Edits to a minibinder against Mini-ribonuclease 3

The target was Mini-ribonuclease 3 from Bacillota: MLTTKKPSQFSPLALAYIGDGVYELFVRTRIIEEHENLPANKLHKKTVQYVKAHAQSNSIDAMLEHMTDDETAVYKRGRNAKSNTVPKNANMTEYRRATGFEALIGFLYLSGETERLDTLMNIAYENALDNN

The starting binder was: ENFADFDPEILDLLYELRKHMRFIDDGDLDDEDRADNRKEAFKIFQKLVRKLLSRGFYRFAALVIYWYYNQ

Co-folded model of the target and the binder:
């Protein structure tokens, strides 16, 4: 167990903080597997394309039909969480959806739901980029 | 992580700082928007460092400062 607290005892932003790290590690792992020998700066740039708010908003759209009611509730808690500061001129709808996405990832990670986590993160990764 | 009490303000500031820095790194911002968001990120960074120092978290503050200036 990574913590003695139940995942539901964490605030949505704390869950999103954890989920941000978990998903970024997953994305970086997938990129290394798919793109041989990327220099560190190129790895970072490619990772940002998957983890930026716009991409995570695309990801959650694809995930919704695969999510349980409990998973959807966690996403909505994160999406509706209030932040003290947000980036200037950010798309607020996408930013909040990305926070909800990361809160769900953090929740599944802390819950030890490894199979659900893997399933949903693969859907997220495969659907992150714009179709154009 | 488990052992350290989660101070909600510290966690919120860490998350907010990371999200601002990621937005700045996106590459789609013009120079004015990038500069504006760097100013906001710096304010968050300062608040985070001050909060860490006020709690006596000197090693953690040093790590955050190192991280920030290597972005």
């Amino acid at each position: 167990m990574l913590t003695t607290k139940k995942p539901s005892q964490f605030s949505p932003l704390a869950l999103a903080y954890i989920g941000d790290g978990v998903y970024e590690l997953f994305v970086r792992t997938r990129i290394i597997e798919e793109h041989e020998n990327l220099p560190a700066n190129k790895l970072h740039k490619k990772t940002v394309q998957y983890v930026k708010a716009h991409a995570q908003s695309n990801s959650i759209d694809a995930m919704l039909e695969h999510m349980t009611d409990d998973e959807t509730a966690v996403y909505k808690r994160g999406r509706n969480a209030k932040s003290n500061t947000v980036p200037k001129n950010a798309n607020m709808t996408e930013y909040r959806r990305a926070t909800g996405f990361e809160a769900l990832i953090g929740f599944l990670y802390l819950s030890g739901e490894t199979e659900r986590l893997d399933t949903l993160m693969n859907i997220a990764y495969e659907n992150a980029l714009d179709n154009n | 992580e488990n052992f350290a009490d989660f101070d909600p303000e510290i966690l919120d500031l860490l998350y907010e700082l990371r999200k601002h820095m990621r937005f700045i790194d996106d590459g789609d911002l013009d120079d004015e928007d990038r500069a504006d968001n760097r100013k906001e990120a710096f304010k968050i960074f300062q608040k985070l460092v001050r909060k860490l120092l006020s709690r006596g978290f000197y090693r953690f503050a040093a790590l955050v400062i190192y991280w920030y200036y290597n972005q």

All structures and outcomes described here were computed, and none was measured in an experiment.

The first variant, Y15->H/D30->S, had a negative predicted effect. It changed an aromatic residue on the binder's helix 1 and removed a charge from a loop. Neither it nor the starting design could be placed reliably on the target, so contacts offered no explanation. The starting design remained the baseline.

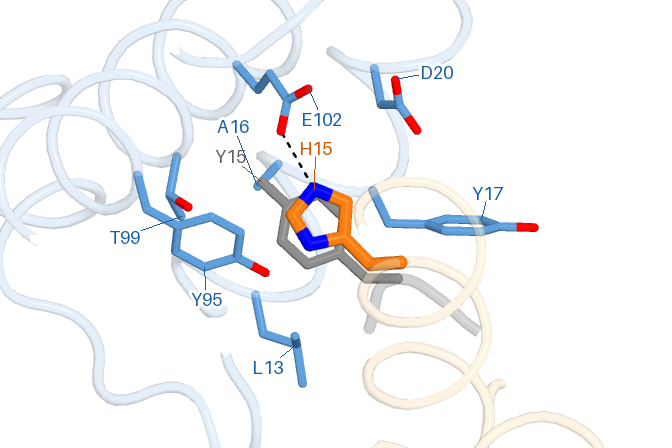
Y15->H near target Y17, T99 and E102, with the old side chain gray, the new one orange and target residues blue. Here and below, any dashes link polar atoms that lie close in one sampled model; some don't hold up in repeat predictions, and the text doesn't count them.

With N2->L/L11->F the predicted effect was positive, and both edits entered the baseline. The binder now had a defined pose, with F11 on helix 1 against target A14 and Y17, while its loop residue L2 found no lasting partner. The aromatic ring plausibly helped seat the helix, though the edits were not tested separately.

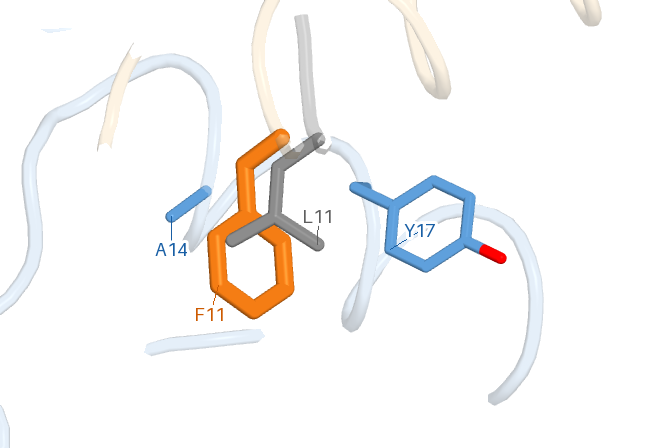
L11->F beside target A14 and Y17.

P8->A/Y15->W, both on helix 1, had a strongly negative predicted effect, and the pose became uncertain. Binder P8 had made no stable contact, but Y15 had packed against target L13, A16, Y17 and T99 and hydrogen-bonded to T99 and E102. Tryptophan is bulkier and lacks the hydroxyl, so it may have suited this partly polar site poorly.

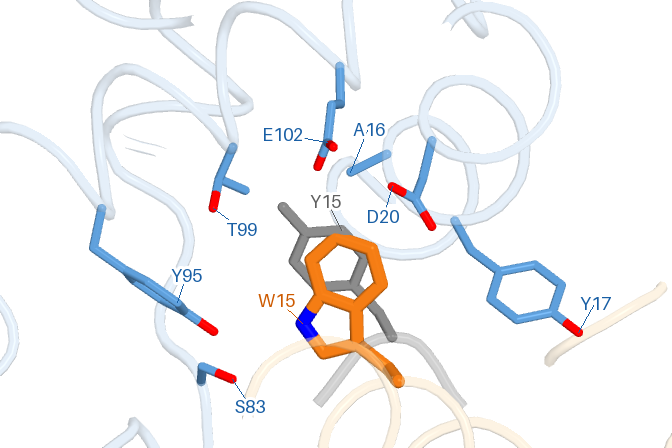
Y15->W among target A16, Y17, T99 and E102.

The predicted effect of L14->M/R18->V/I44->Q was also strongly negative, leaving no reliable pose. On helix 1, L14 and R18 had both leaned on target Y17, and R18 had formed salt bridges with target D20 and E24. I44 on helix 2 had only grazed target T85. Valine cannot pair with those acids, which probably contributed.

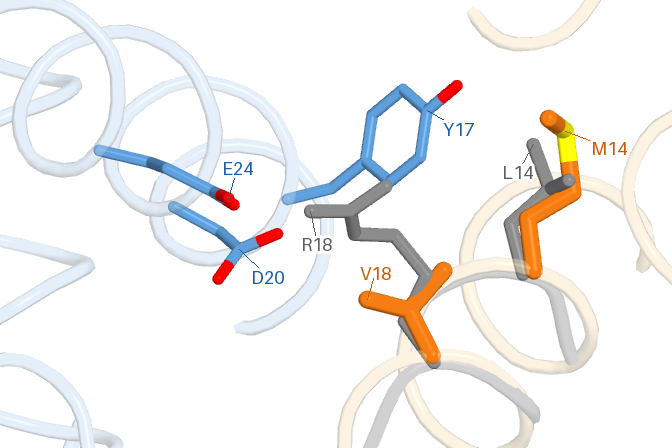
R18->V and L14->M near target Y17, D20 and E24.

D12->K/E40->I gave a positive predicted effect and became the baseline. On helix 1, K12 kept the aspartate's contact with target L13 and added packing and a hydrogen bond to N84, presumably through its longer reach. On helix 2, I40 brushed target T85 and K88, where the glutamate had lacked a steady partner. Binder E16 and I44 gained packing against target T85, although E16 lost a hydrogen bond to it.

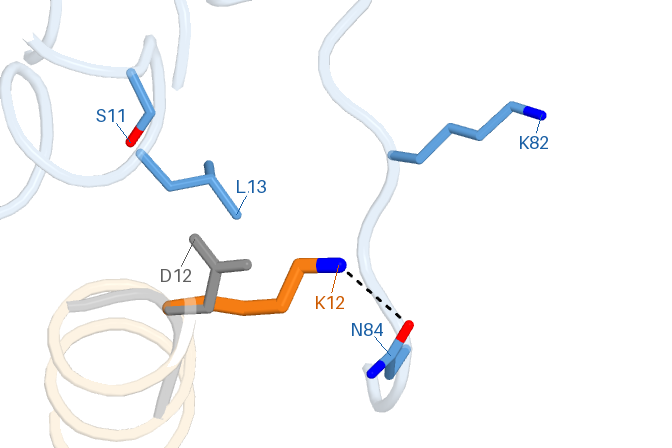
D12->K with target L13, K82 and N84.

For F3->S/H20->Y, the predicted effect was large and negative, and the binder lost its defined placement. Loop residue F3 had covered target T3, F10, I18 and L110, a mostly hydrophobic patch ill suited to serine. H20 on helix 1 had fitted against target T85, V86 and P87, hydrogen-bonding to the V86 backbone in a geometry tyrosine might not reproduce. Either edit could have been responsible.

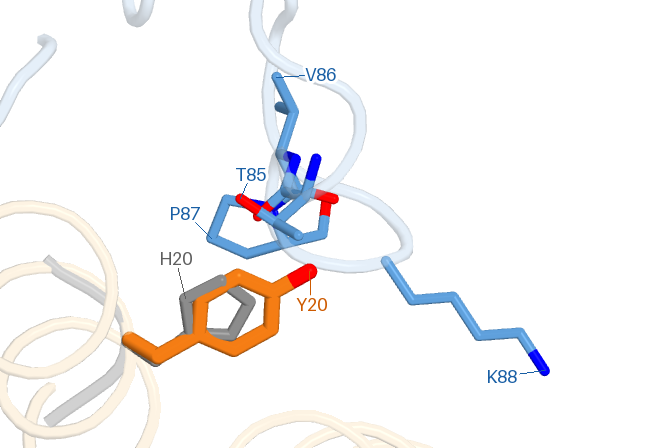
H20->Y beside target T85, V86 and P87.

L14->F/D33->Q/D36->M was strongly negative in its predicted effect. Binder F14 still met target Y17, as leucine had. On helix 2, however, Q33 lost the hydrogen bond to target N89, and M36 lay against target K88 without the former salt bridge. Binder F6 also left target A14. The two aspartates seemed better matched to this polar target loop, though neither edit was isolated.

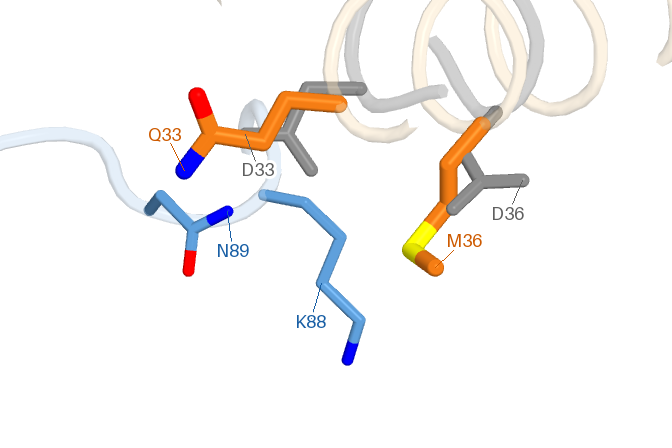
D36->M and D33->Q near target K88 and N89.

Next came A4->L/L48->A/F60->Y, whose predicted effect was positive, and all three edits were carried forward. Previously none of these positions had held a steady contact. Now loop residue L4 reached target L2, T3, F10 and I18, a good match for a larger hydrophobic side chain, and Y60 on helix 3 hydrogen-bonded to target Y17. A48 on helix 2 stayed out of the interface, and binder F3 and F6 gave up some packing. Both new interactions may have helped.

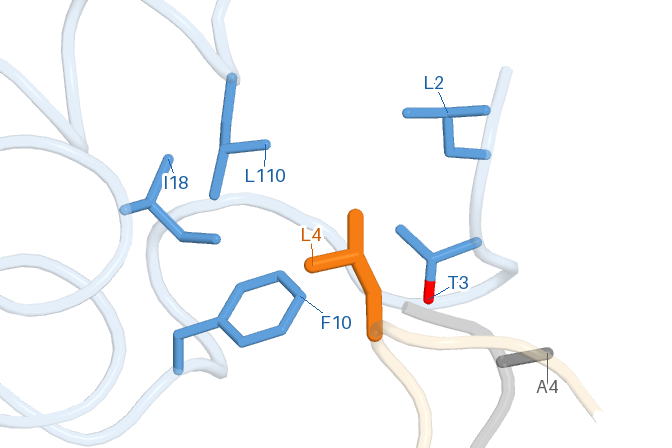
A4->L near target L2, T3, F10 and I18, with the old binder laid onto the new pose.

L4->H/F23->S produced a negative predicted effect. The more polar H4 let go of the patch leucine had covered, and on helix 1, S23 kept target P87 but lost the phenylalanine's contact with A90. New salt bridges, from binder K19 to target D20 and binder D28 to target K52, apparently did not make up for the lost packing.

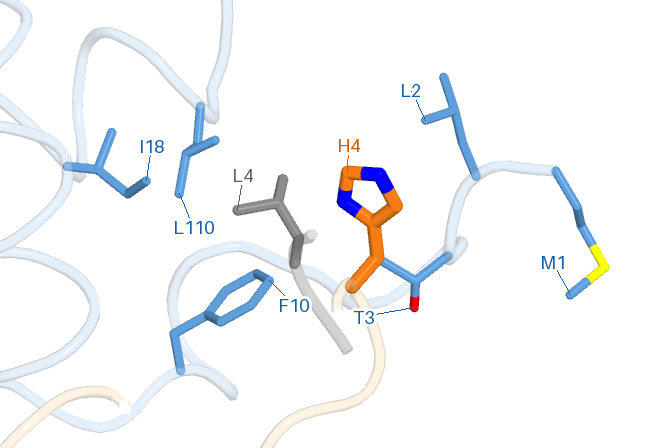
L4->H near target L2, T3, F10 and I18.

A strongly negative predicted effect followed from F23->E/N37->Q. Binder E23 also lost target A90, and it put a charge beside the nonpolar P87. On helix 2, N37 had packed against target K88 and hydrogen-bonded to its backbone, whereas the longer glutamine rested on P87 instead. Binder E16 lost hold of target T85, and binder R22 its salt bridge to target E102, suggesting a wider disturbance.

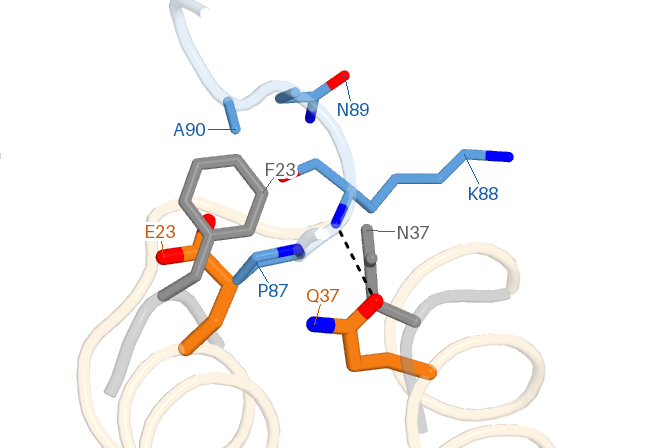
F23->E and N37->Q with target P87, K88 and A90.

The predicted effect of F11->L/D25->A, both on helix 1, was negative. L11 still contacted target A14 and Y17, while A25 lost the aspartate's hydrogen bond to target H44. The hydrogen bonds from binder Y60 to target Y17 and binder E16 to the target T85 backbone also disappeared. Removing the ring may have shifted the helix, but the edits could not be disentangled.

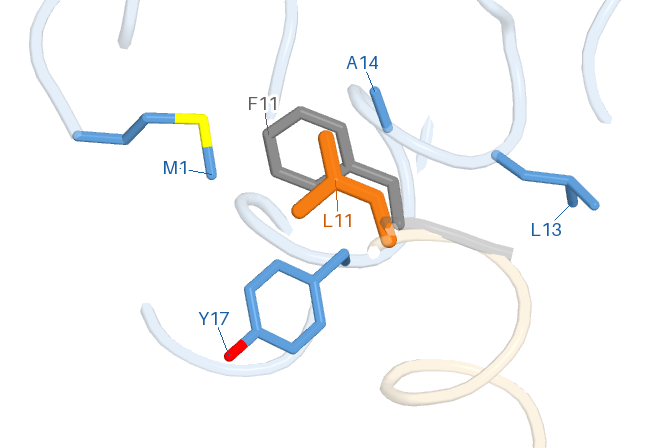
F11->L beside target L13, A14 and Y17.

D7->S/Q46->K had a positive predicted effect and joined the baseline. Neither loop position 7 nor position 46 on helix 2 engaged the target steadily, before or after. Binder K12 gained a hydrogen bond to the backbone of target K82, but the contacts did not reveal how the edits helped.

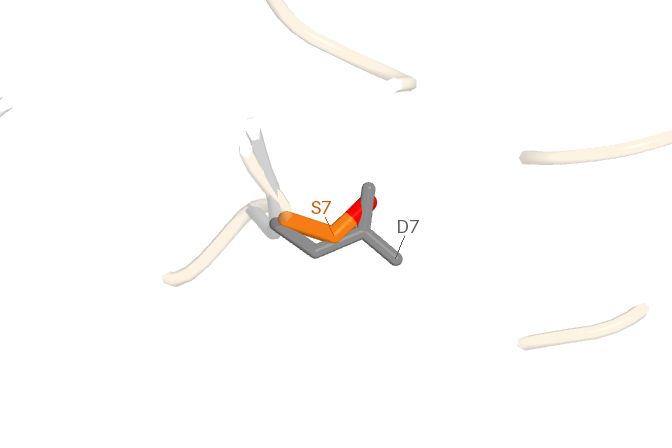
D7->S, with no target residue close enough to be drawn.

With K12->W/F23->E/I40->Q, the predicted effect was strongly negative and no dependable pose remained. Binder K12 had been hydrogen-bonding to target K82 and N84, a role a rigid indole would struggle to fill. Glutamate again replaced the ring that had covered target P87 and A90, while binder I40 had offered only glancing contacts to lose.

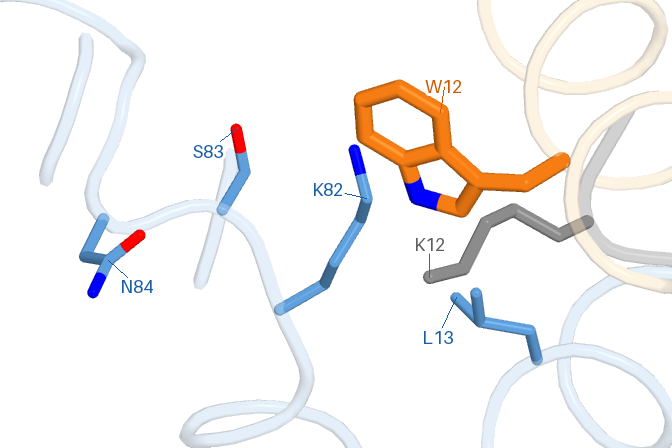
K12->W near target L13, K82 and N84.

K12->E/Y15->H came out negative in predicted effect. Binder E12 still hydrogen-bonded to target N84 but lost the K82 backbone, consistent with a carboxylate being unable to donate to a carbonyl. The smaller H15 retained much of the tyrosine's site, including the bond to target E102, but lost packing on L13 and the bond to T99.

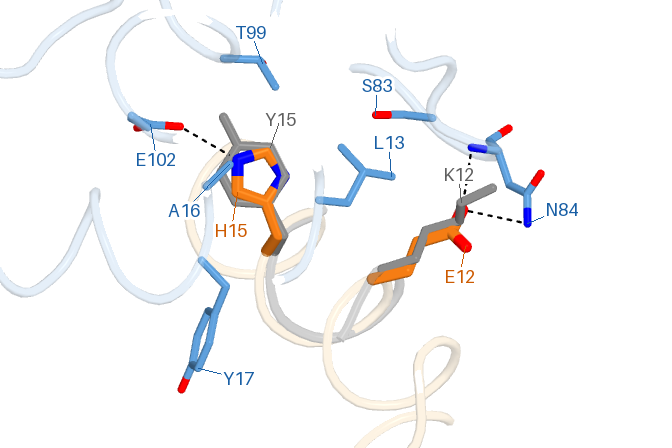
Y15->H and K12->E with target L13, N84, T99 and E102.

F11->V/Y15->W/R22->F, all on helix 1, had a large negative predicted effect, and the placement became unreliable. R22 had formed salt bridges with target D20, E24 and E102 and packed against V51, and phenylalanine offers those acids no charge. Valine also removed the ring lying on target F10, A14 and Y17, and tryptophan again displaced binder Y15, so several causes were plausible.

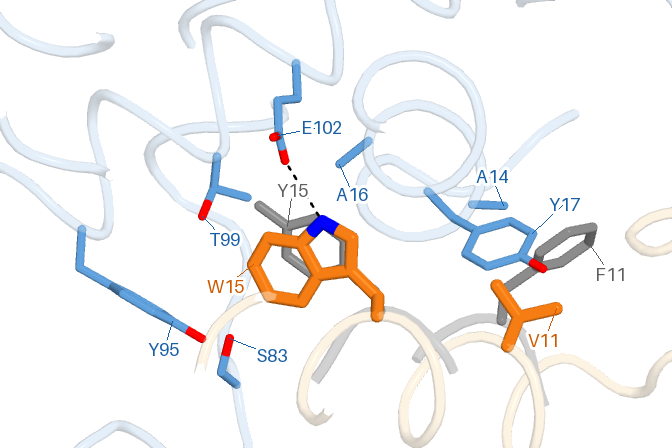
Y15->W and F11->V near target A14, Y17, T99 and E102.

For D5->E/F6->Y/I44->A, the predicted effect was negative. In the binder loop, D5 and F6 had only skimmed target K5. E5 made no steady contact, whereas Y6 packed against target K5 and F10 and hydrogen-bonded to the S11 backbone. The short A44, however, lost target T85, and binder E16 and H20 lost their bonds to the backbone of target T85 and V86. Those losses may have outweighed the gains.

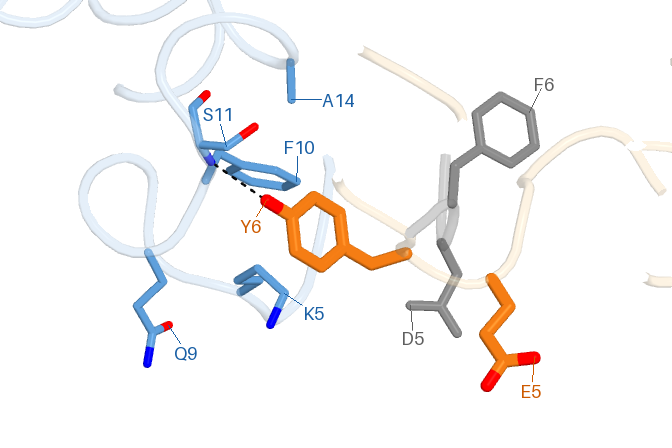
F6->Y and D5->E beside target K5, F10 and S11.

F6->A/D25->A/L53->R brought a positive predicted effect and became the baseline. Binder A6 grazed target K5 much as before, R53 on helix 2 remained outside the interface, and A25 traded packing and a hydrogen bond with target H44 for a faint touch on V48. Elsewhere, binder L2 gained target M1 and T3, and binder L4 gained packing on target F10 as binder F11 lost it. The binder's N-terminal loop may have settled better, and the bond to H44 appeared dispensable.

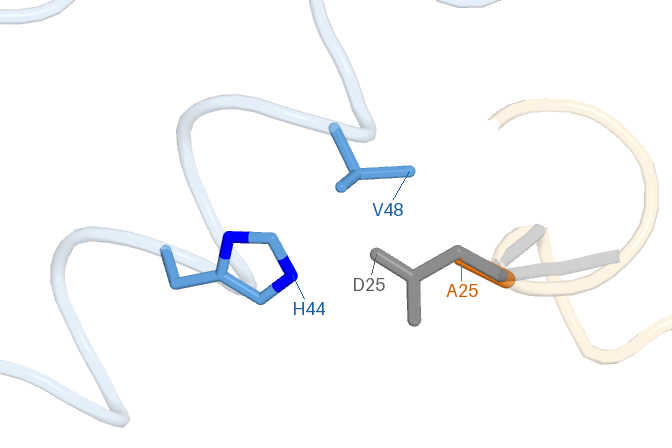
D25->A near target H44 and V48.

The predicted effect of Y15->V/E16->H was strongly negative, with no trustworthy pose. Valine has neither the reach nor the hydroxyl that had suited tyrosine to target T99 and E102. Next to it on helix 1, E16 had packed against target N84 and T85 and hydrogen-bonded to their backbone, an arrangement histidine probably could not copy.

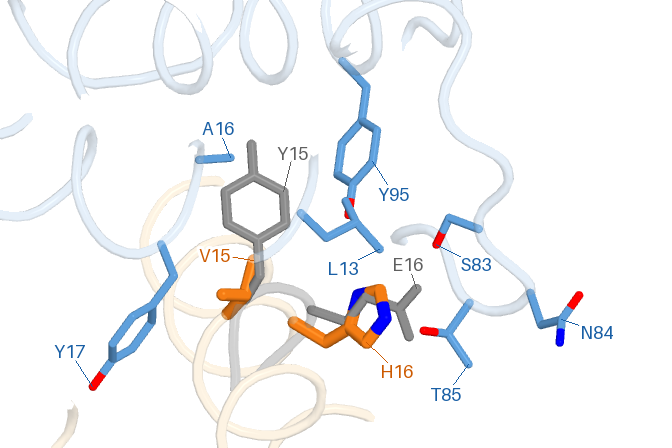
Y15->V and E16->H with target L13, Y17, N84 and T85.

D5->W/K12->N likewise had a strongly negative predicted effect. In this baseline, binder D5 hydrogen-bonded to target T3 and T4. W5 lay instead on target F10 and I18, perhaps competing with binder L4, which lost target L2 and F10. The shorter N12 kept target L13 but no longer reached K82 or N84.

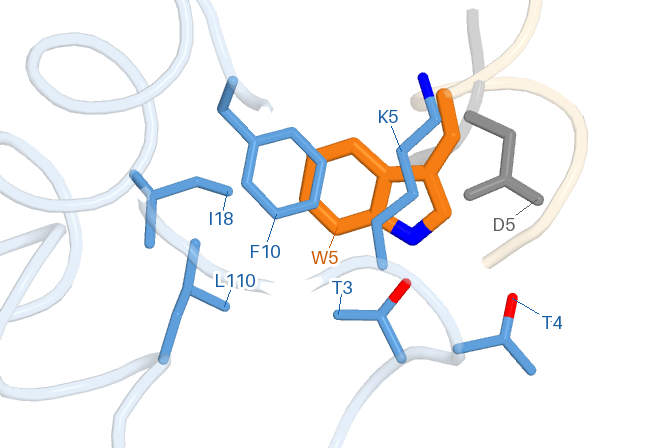
D5->W near target T3, T4, F10 and I18.

The best design, predicted to be far better than the start and with a confidently modelled interface, carried N2->L/A4->L/F6->A/D7->S/L11->F/D12->K/D25->A/E40->I/Q46->K/L48->A/L53->R/F60->Y.

Its sequence was: ELFLDASPEIFKLLYELRKHMRFIADGDLDDEDRADNRKIAFKIFKKAVRKLRSRGFYRYAALVIYWYYNQ

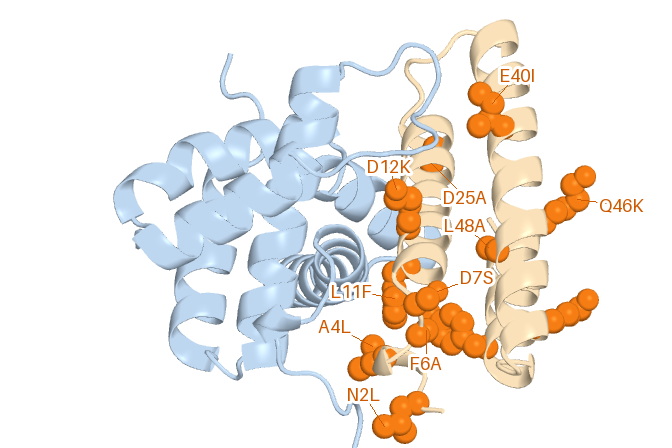
The whole final complex, with the target pale blue, the binder pale orange and side chains that differ from the start as orange spheres.

The predictions favored an interface carried by binder helix 1. F11, L14 and Y15 gathered around target Y17, joined by Y60 from helix 3, with Y15 supplying both a ring for packing and a hydroxyl for target T99 and E102. Long, positively charged side chains at binder positions 18, 19 and 22 met the acidic cluster of target D20, E24 and E102.

Along the target loop from K82 to A90, the predictions favored hydrogen-bonding partners for the backbone, provided by binder K12, E16, H20 and N37, together with aspartates at 33 and 36 and hydrophobic packing from F23 and I44. Near the target's N terminus, they favored leucine at binder position 4 with a small hydrogen-bonding aspartate at 5.

Variants fared worse when they replaced binder Y15, removed the charge of R18 or R22, exchanged K12, shrank F11, or put polar residues at 3, 4 or 23. Extra aromatic packing at 5 or 6 came with losses elsewhere. Since every variant combined edits, these preferences remained inferences about individual positions.